Sequence changes in a minibinder against a penicillin-binding C-terminal domain-containing protein

The target was a penicillin-binding C-terminal domain-containing protein from Neisseriaceae, possibly a single domain of it.

Target sequence: MNREIVRKEDRRARLHKHFRGSLSQGKSKPQQINLRAGKHYPFFADCSRQCNNINLTLLRDGRTLIADTDPHASPMFGWYARQSGQYTLTLTMPNCIDRVCDYSIQVFEGSQKIL

Starting minibinder: SKKELEELKDEFKKLIIKLLKVLYKKYGDKLEESDDPEEVLKEFKEDYYNEIIIPIIEFIKKIN

Co-folded model of the target and the binder:
């Protein structure tokens, strides 16, 4: 799904990183990701049907660069990296009906602005 | 099965929402940068029909 959406706009875009895990209601998970200067990065997160809201935030040096905190289960945004290096990607799960809900984050790398 | 149909509908809804977000960002940027907004709107309408409307029609046919 996400790959097809991205590759329709940028045929050379590749999956850069895929994070998977589970969280309970109200929990957050930070992940580290390396980005290269001069590339466009579409970010997609999804969670299971028992989760109706997740937030996704990209940070560097403790500062928020971009976020999708709209109340829905599939946040998405794009980032143009001006600096190579390590960034923090934090997923927050405000709502989860089950004991835990699964999530996935797919980050693509390409040469065209998609989001 | 009934459960499988509901899962298929949920996944299709997610796809459509994601496609709409991509289209809105793409054509919002084009509209801001363009000196010919009528041409941008024409392009948007064609993409919306091909990327959103046609897949919805095909999905409805598939589940009926």
């Amino acid at each position: 799904m996400n790959r097809e959406i991205v590759r329709k706009e940028d045929r050379r875009a590749r999956l850069h990183k895929h994070f998977r895990g589970s969280l309970s209601q109200g929990k957050s998970k930070p992940q580290q990701i390396n980005l290269r200067a001069g590339k466009h990065y579409p970010f997609f997160a999804d969670c299971s049907r028992q989760c109706n809201n997740i937030n996704l935030t990209l940070l560097r040096d403790g500062r928020t660069l971009i976020a999708d905190t709209d109340p829905h289960a599939s946040p998405m945004f794009g980032w143009y990296a001006r600096q190579s290096g390590q960034y923090t990607l934090t997923l927050t799960m405000p709502n989860c009906i089950d004991r835990v809900c699964d999530y996935s984050i797919q980050v693509f790398e390409g040469s065209q602005k998609i989001l | 099965s009934k459960k499988e149909l509901e899962e298929l509908k949920d996944e299709f809804k997610k796809l459509i929402i994601k496609l709409l977000k991509v289209l809105y960002k793409k054509y919002g940027d084009k509209l801001e940068e363009s000196d010919d907004p009528e041409e941008v709107l024409k392009e948007f309408k064609e993409d919306y029909y091909n990327e959103i409307i046609i897949p919805i029609i095909e999905f409805i046919k598939k589940i009926n």

All structures and effects of sequence changes were inferred by computational prediction, not measured.

Step 1 introduced E11Y/L19S/K25Y/K26E into the binder's first helix. E11 had grazed target M1, L19 lay against target I5, K25 against target L115 near K113, and K26 paired with target E9. The swaps appeared highly detrimental to predicted binding. No reliable pose emerged, perhaps because an acid at binder position 26 repelled target E9.

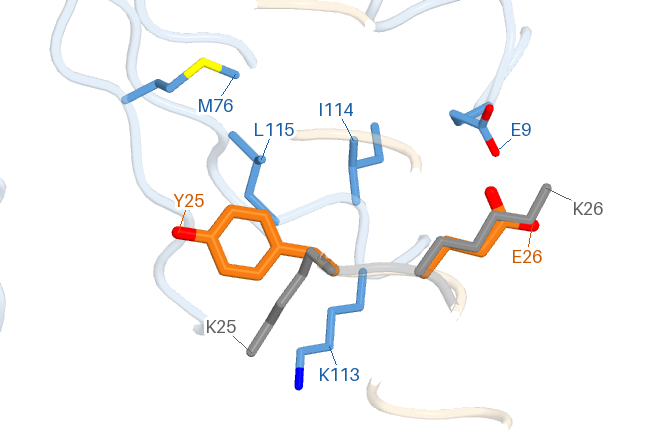
K25Y/K26E overlaid on the earlier pose near target E9, K113 and L115, with old side chains gray, new ones orange and target residues blue. The close-ups each come from a single predicted structure, whose polar contacts are dashed; the text goes by what most predictions agree on, which may be fewer bonds.

Step 2, again from the starting design, tried L19M/K25P/K26M at the same contacts with target I5, L115 and E9. Predicted affinity decreased sharply, and the pose was uncertain. Proline probably disrupted the helix, and methionine could not supply K26's salt bridge.

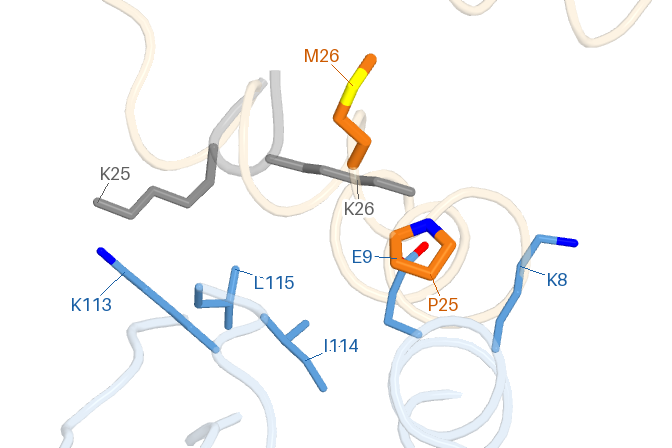
K25P/K26M overlaid on the earlier pose near target E9, K113 and L115.

Step 3 made L15A/K21R/K25F. Binder L15 had covered target M1 and I5, K21 engaged target D68, H72 and M76, and K25 met target L115. On this prediction, binding would be weaker. No dependable pose was found, but alanine may have left target I5 poorly covered.

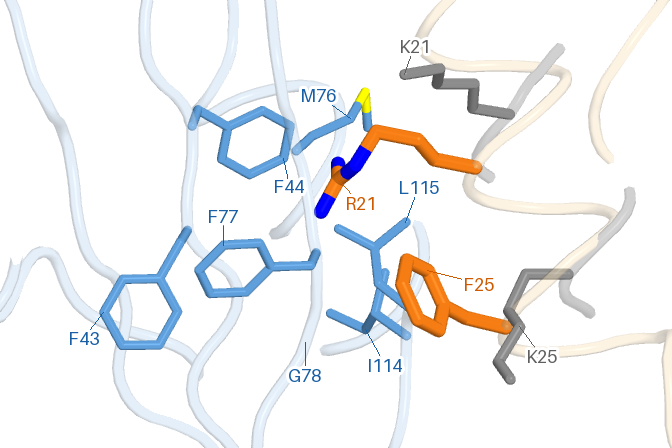
K21R/K25F overlaid on the earlier pose near target F44, M76 and L115.

Step 4 combined E11D/K21R/K25Y/E51D, altering the contacts with target M1, D68 and L115 and binder E51's salt bridge from the second helix to target K8. Modelled engagement waned greatly, leaving no credible pose. Charges were conserved at binder positions 21 and 51, so shape, reach or the bulky tyrosine may have mattered.

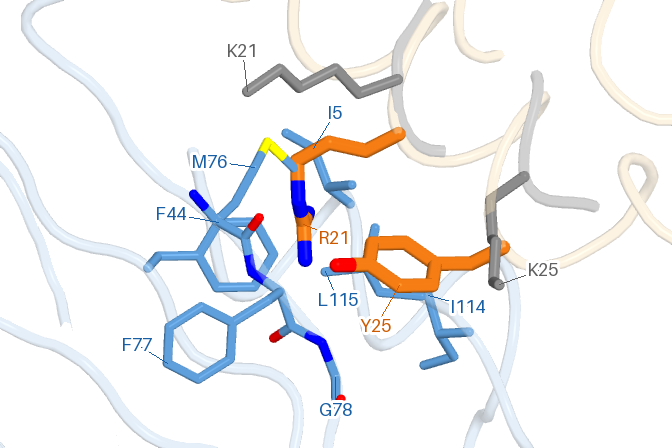
K21R/K25Y overlaid on the earlier pose near target F44, M76 and L115.

Step 5 tested L15Y/V22I/K45A. Binder L15 had touched target M1 and I5, V22 touched target E9 and I114, and K45 had no lasting contact. The variant was expected to attach about as firmly and was not kept. Y15 added a hydrogen bond to target K8, and I22 also reached target I5, M76 and L115, suggesting room for larger side chains without a net gain.

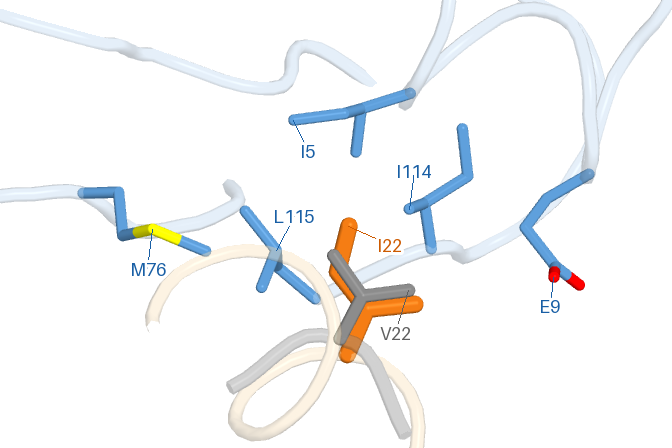
V22I beside target I5, E9, M76, I114 and L115.

Step 6 made E11L/K18D/L19F/E51D. Binder K18 had paired with target D46, hydrogen-bonded to N2 and lain against M1, I5 and M76; the others met target M1, I5 and K8. The set appeared severely detrimental to computed binding. The pose was unresolved, but D18 plausibly repelled target D46 while offering little nonpolar surface.

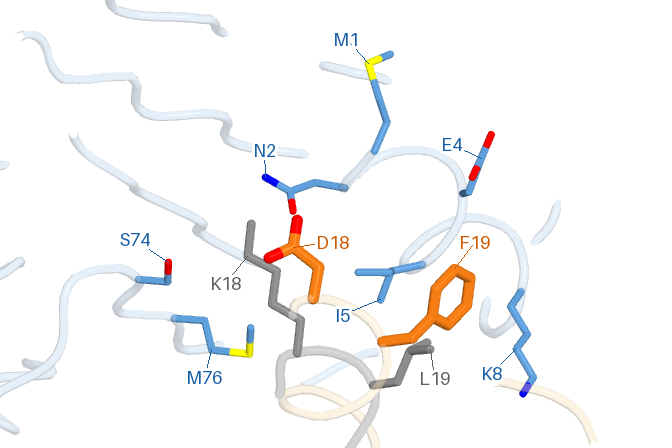
K18D/L19F near target N2, I5 and M76.

Step 7 introduced K3E/E6L/L15Y/L19V. Binder K3 had made no stable contact, E6 brushed target R49, and both leucines rested on target I5. Predicted affinity increased, making this the best design so far. E3 and the unchanged E7 formed salt bridges with target R49, L6 lay against it, and Y15 and V19 stayed on target I5. Surrounding that arginine with acids and a nonpolar neighbor likely helped, though no swap was isolated.

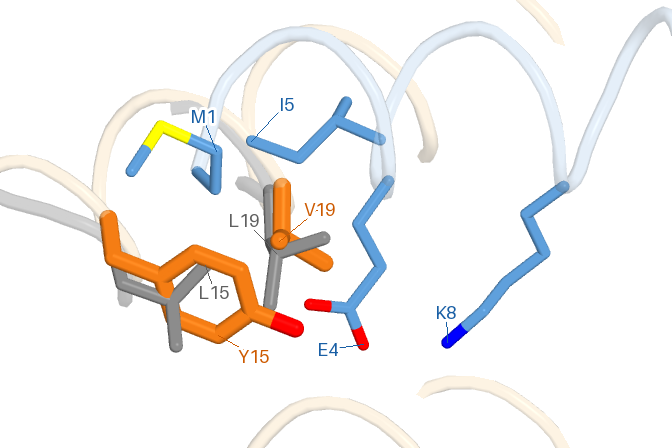
L15Y/L19V near target M1, I5 and K8.

Step 8 applied E3N/L6W/K21E to that design. Binder E3 and L6 had flanked target R49, while K21 paired with target D68 and bonded to the M76 backbone. On this prediction, binding would be much weaker. No trustworthy pose remained, possibly because two salt bridges were removed and E21 faced another acid.

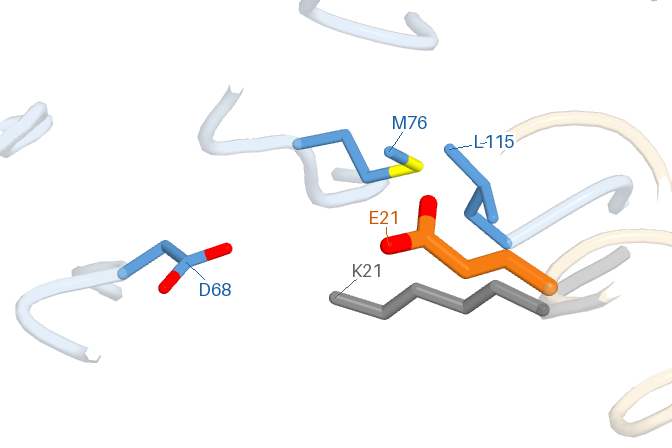
K21E overlaid on the earlier pose near target D68, M76 and L115.

Step 9 tried E3R/K25G/K26L, at residues that had met target R49, L115 and E9, respectively. Predicted engagement waned markedly. The binder adopted a different pose in which none of the three held a contact. R3 may have repelled target R49, while L26 could not pair with target E9.

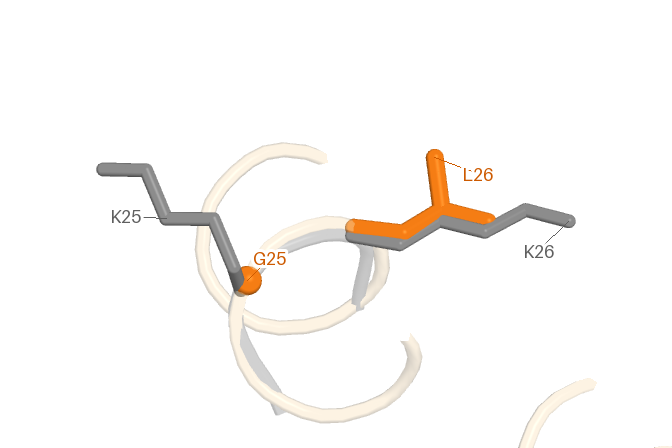
K25G/K26L, with the old binder overlaid on the new pose and no target residue near enough to draw.

Step 10 made L6M/E7L/Y15F/E51Q. Binder L6 and E7 had contacted target R49, Y15 target I5, and E51 target K8. The variant was predicted to attach with similar firmness and was set aside. M6 and F15 preserved their packing. Salt bridges from binder positions 3, 7 and 51 disappeared, but binder D10 formed one with target R49, perhaps compensating.

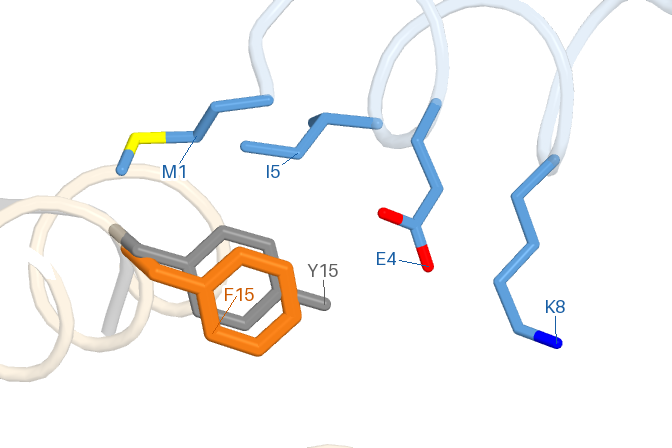
Y15F near target M1, I5 and K8.

Step 11 tested E7D/K18A/K21L/V22T. Binder E7 had paired with target R49 and K21 with target D68; K18 touched target N2, I5, F44, D46 and M76, and V22 target E9, I114 and L115. The swaps appeared strongly detrimental to modelled binding, with no convincing pose. Lost central packing and the loss of K21's charge were plausible causes.

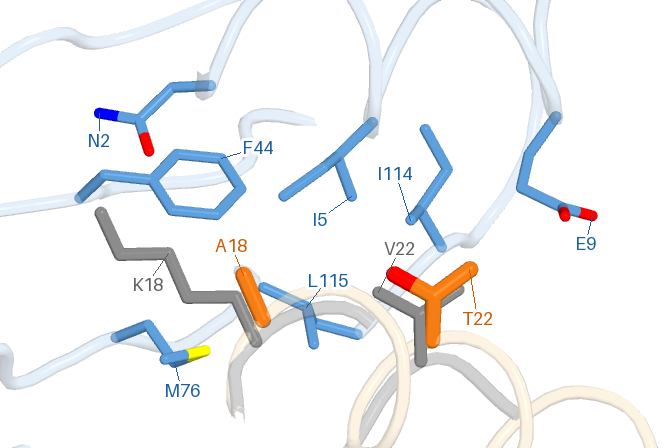
K18A/V22T overlaid on the earlier pose near target I5, F44, M76 and I114.

Step 12 combined V19T/V22I/K25S/G28A. Binder V19 had rested on target I5, V22 and K25 both met target L115, and G28 had no regular partner. Predicted affinity roughly matched the best design so far, which was retained. T19 only skimmed target I5 and S25 skimmed I114 and L115, while I22 reached target I5, so small packing changes may have cancelled.

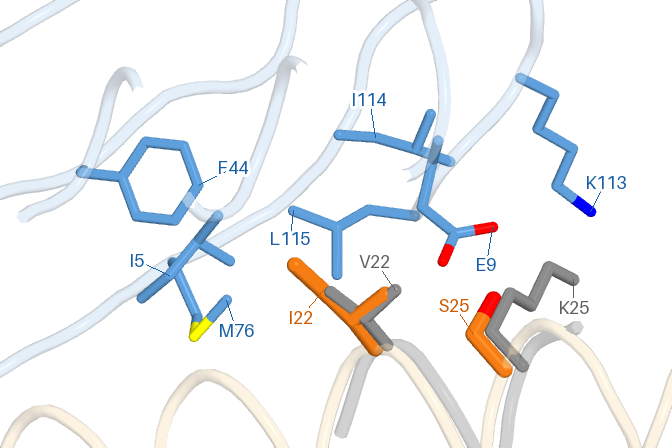
V22I/K25S near target I5, K113, I114 and L115.

Step 13 introduced K2E/K18V/V22I/D47E. Binder K2 and D47 had no persistent contacts, K18 paired with target D46 amid N2, I5, F44 and M76, and V22 lay by target I114. On this prediction, binding would be stronger, and all four swaps were carried forward. V18 kept the packing without the salt bridge or hydrogen bond, I22 reached target F44, and binder K14 settled against target D46. Branched nonpolar residues probably suited this largely hydrophobic patch, even though E47 now sat near like-charged target E9.

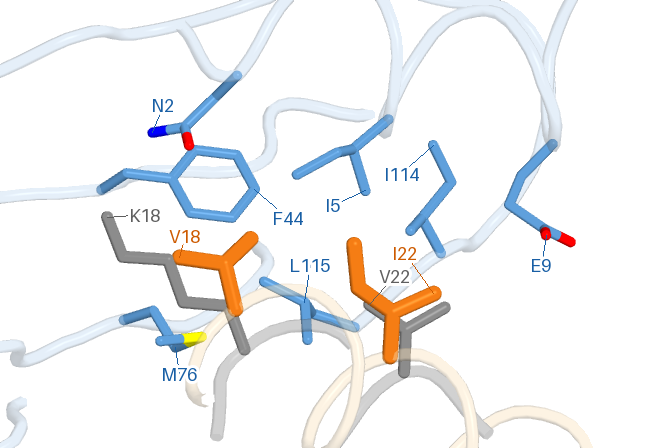
K18V/V22I near target I5, F44, M76 and I114.

Step 14 made L6A/E7L/K14E/E51L. Binder L6 and E7 had engaged target R49, K14 met target D46 and hydrogen-bonded to the C47 backbone, and E51 paired with target K8. Computed engagement waned steeply, and no pose was well supported. Since step 10 had tolerated E7L and a neutral residue at position 51, an acid beside target D46 was a likelier cause.

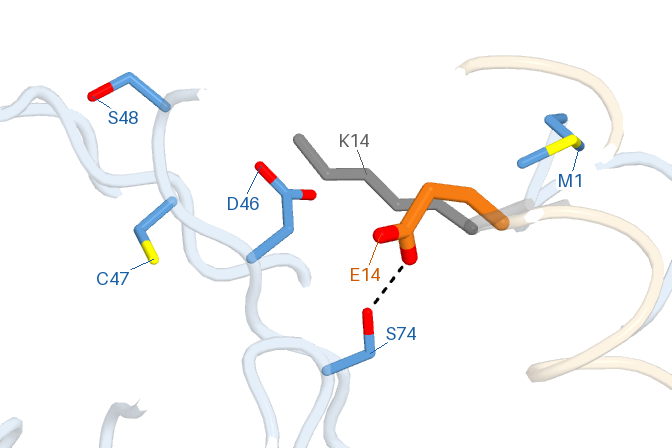
K14E near target D46, C47 and S48.

Step 15 tried L6Q/D10E/K14V/V18A. Binder L6 and D10 had lain against target R49, K14 at target D46 and C47, and V18 on the patch around target F44. The variant was expected to attach far less firmly. Its pose was indeterminate, but V14 could not donate a side-chain hydrogen bond, and A18 was probably too small.

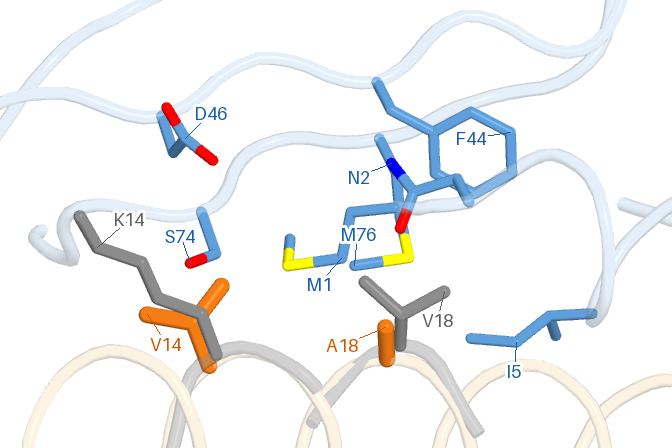
K14V/V18A overlaid on the earlier pose near target I5, F44, D46 and M76.

Step 16 tested K25S/E32Q/Y49K, of which only binder K25 had consistently touched the target, at L115 near K113. The combination appeared very detrimental to predicted binding. The pose shifted, drawing binder Y15 and V18 off target I5 and bringing I17 onto target H72 and S74. Step 12 had tolerated K25S, so Y49K may have disturbed the binder's fold.

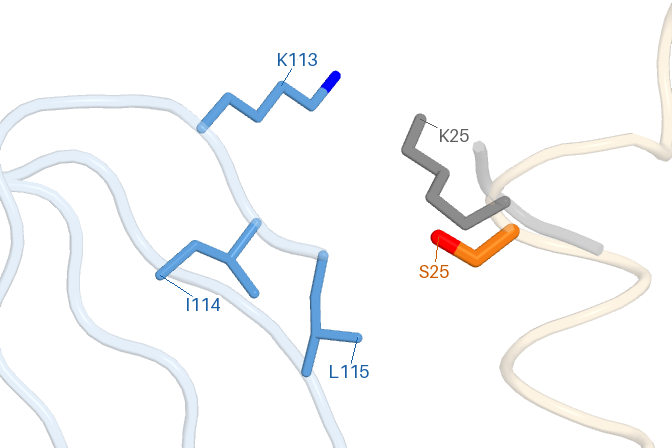
K25S near target K113, I114 and L115.

Step 17 made L8E/K45A/Y48F, at binder positions without sustained target contact. Predicted affinity decreased greatly. The new residues also stayed off the target, so contacts did not explain the result; a charge replacing L8 might have destabilized the binder.

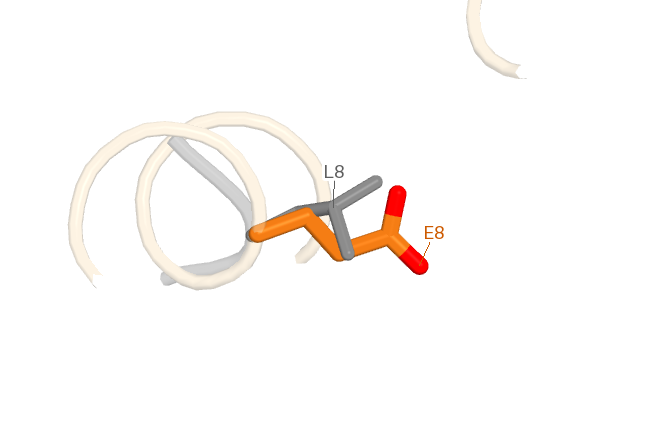
L8E, with no target residue near enough to draw.

Step 18 introduced K9I/Y24L/K25S. Binder K9 and Y24 had no enduring contacts, and K25 lay on target L115 near K113. On this prediction, binding would be stronger, and the swaps were kept. S25 still met target L115, binder I22 joined it, and binder D29 paired with target K113. Relief of lysine–lysine repulsion may have helped, but K25S had brought no gain in steps 12 and 16, so its companions probably mattered.

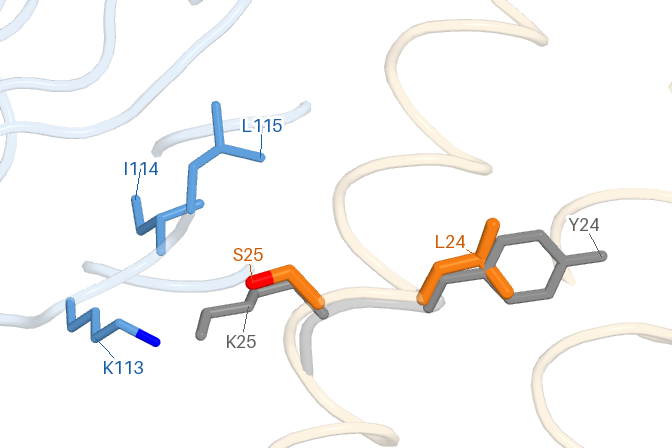
Y24L/K25S near target K113, I114 and L115.

The best design overall combined steps 7, 13 and 18. It had a confidently modelled interface and was predicted to bind far better than the starting design.

Final minibinder: SEEELLELIDEFKKYIIVVLKILLSKYGDKLEESDDPEEVLKEFKEEYYNEIIIPIIEFIKKIN

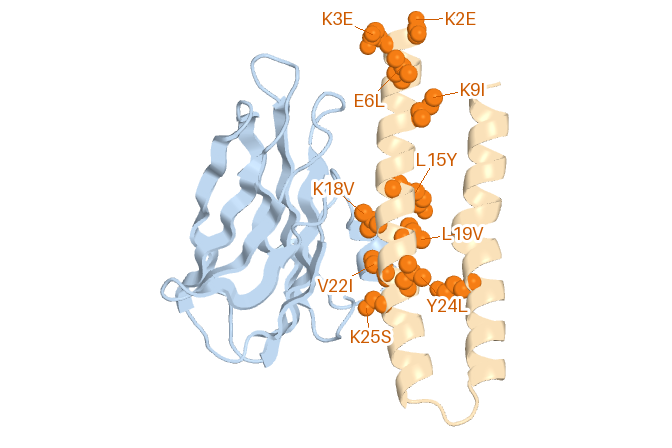
The final complex, with the target pale blue, the binder pale orange and side chains changed from the start as orange spheres.

The predictions favored a binder whose first helix laid nonpolar side chains across target I5, F44, M76 and I114: an aromatic at position 15, valine at 18 and 19, and isoleucine at 22. Around target R49, they favored acids at binder positions 3, 7 and 10, not all of them essential, with leucine or methionine at 6. Binder K14 served target D46 and C47, K21 the region around H72 and M76, and K26 target E9, and every variant replacing one of these lysines fared worse. Binder D29 and E51 complemented target K113 and K8, and serine at 25 suited some backgrounds.

The predictions disfavored like charges facing target E9, D46, R49 or D68, alanine at binder positions 15 or 18, and aromatics, proline or glycine at 25. Changes to nonpolar binder residues away from the interface, such as L8 and Y49, also carried risk. Because every step combined several swaps, these preferences remained inferences.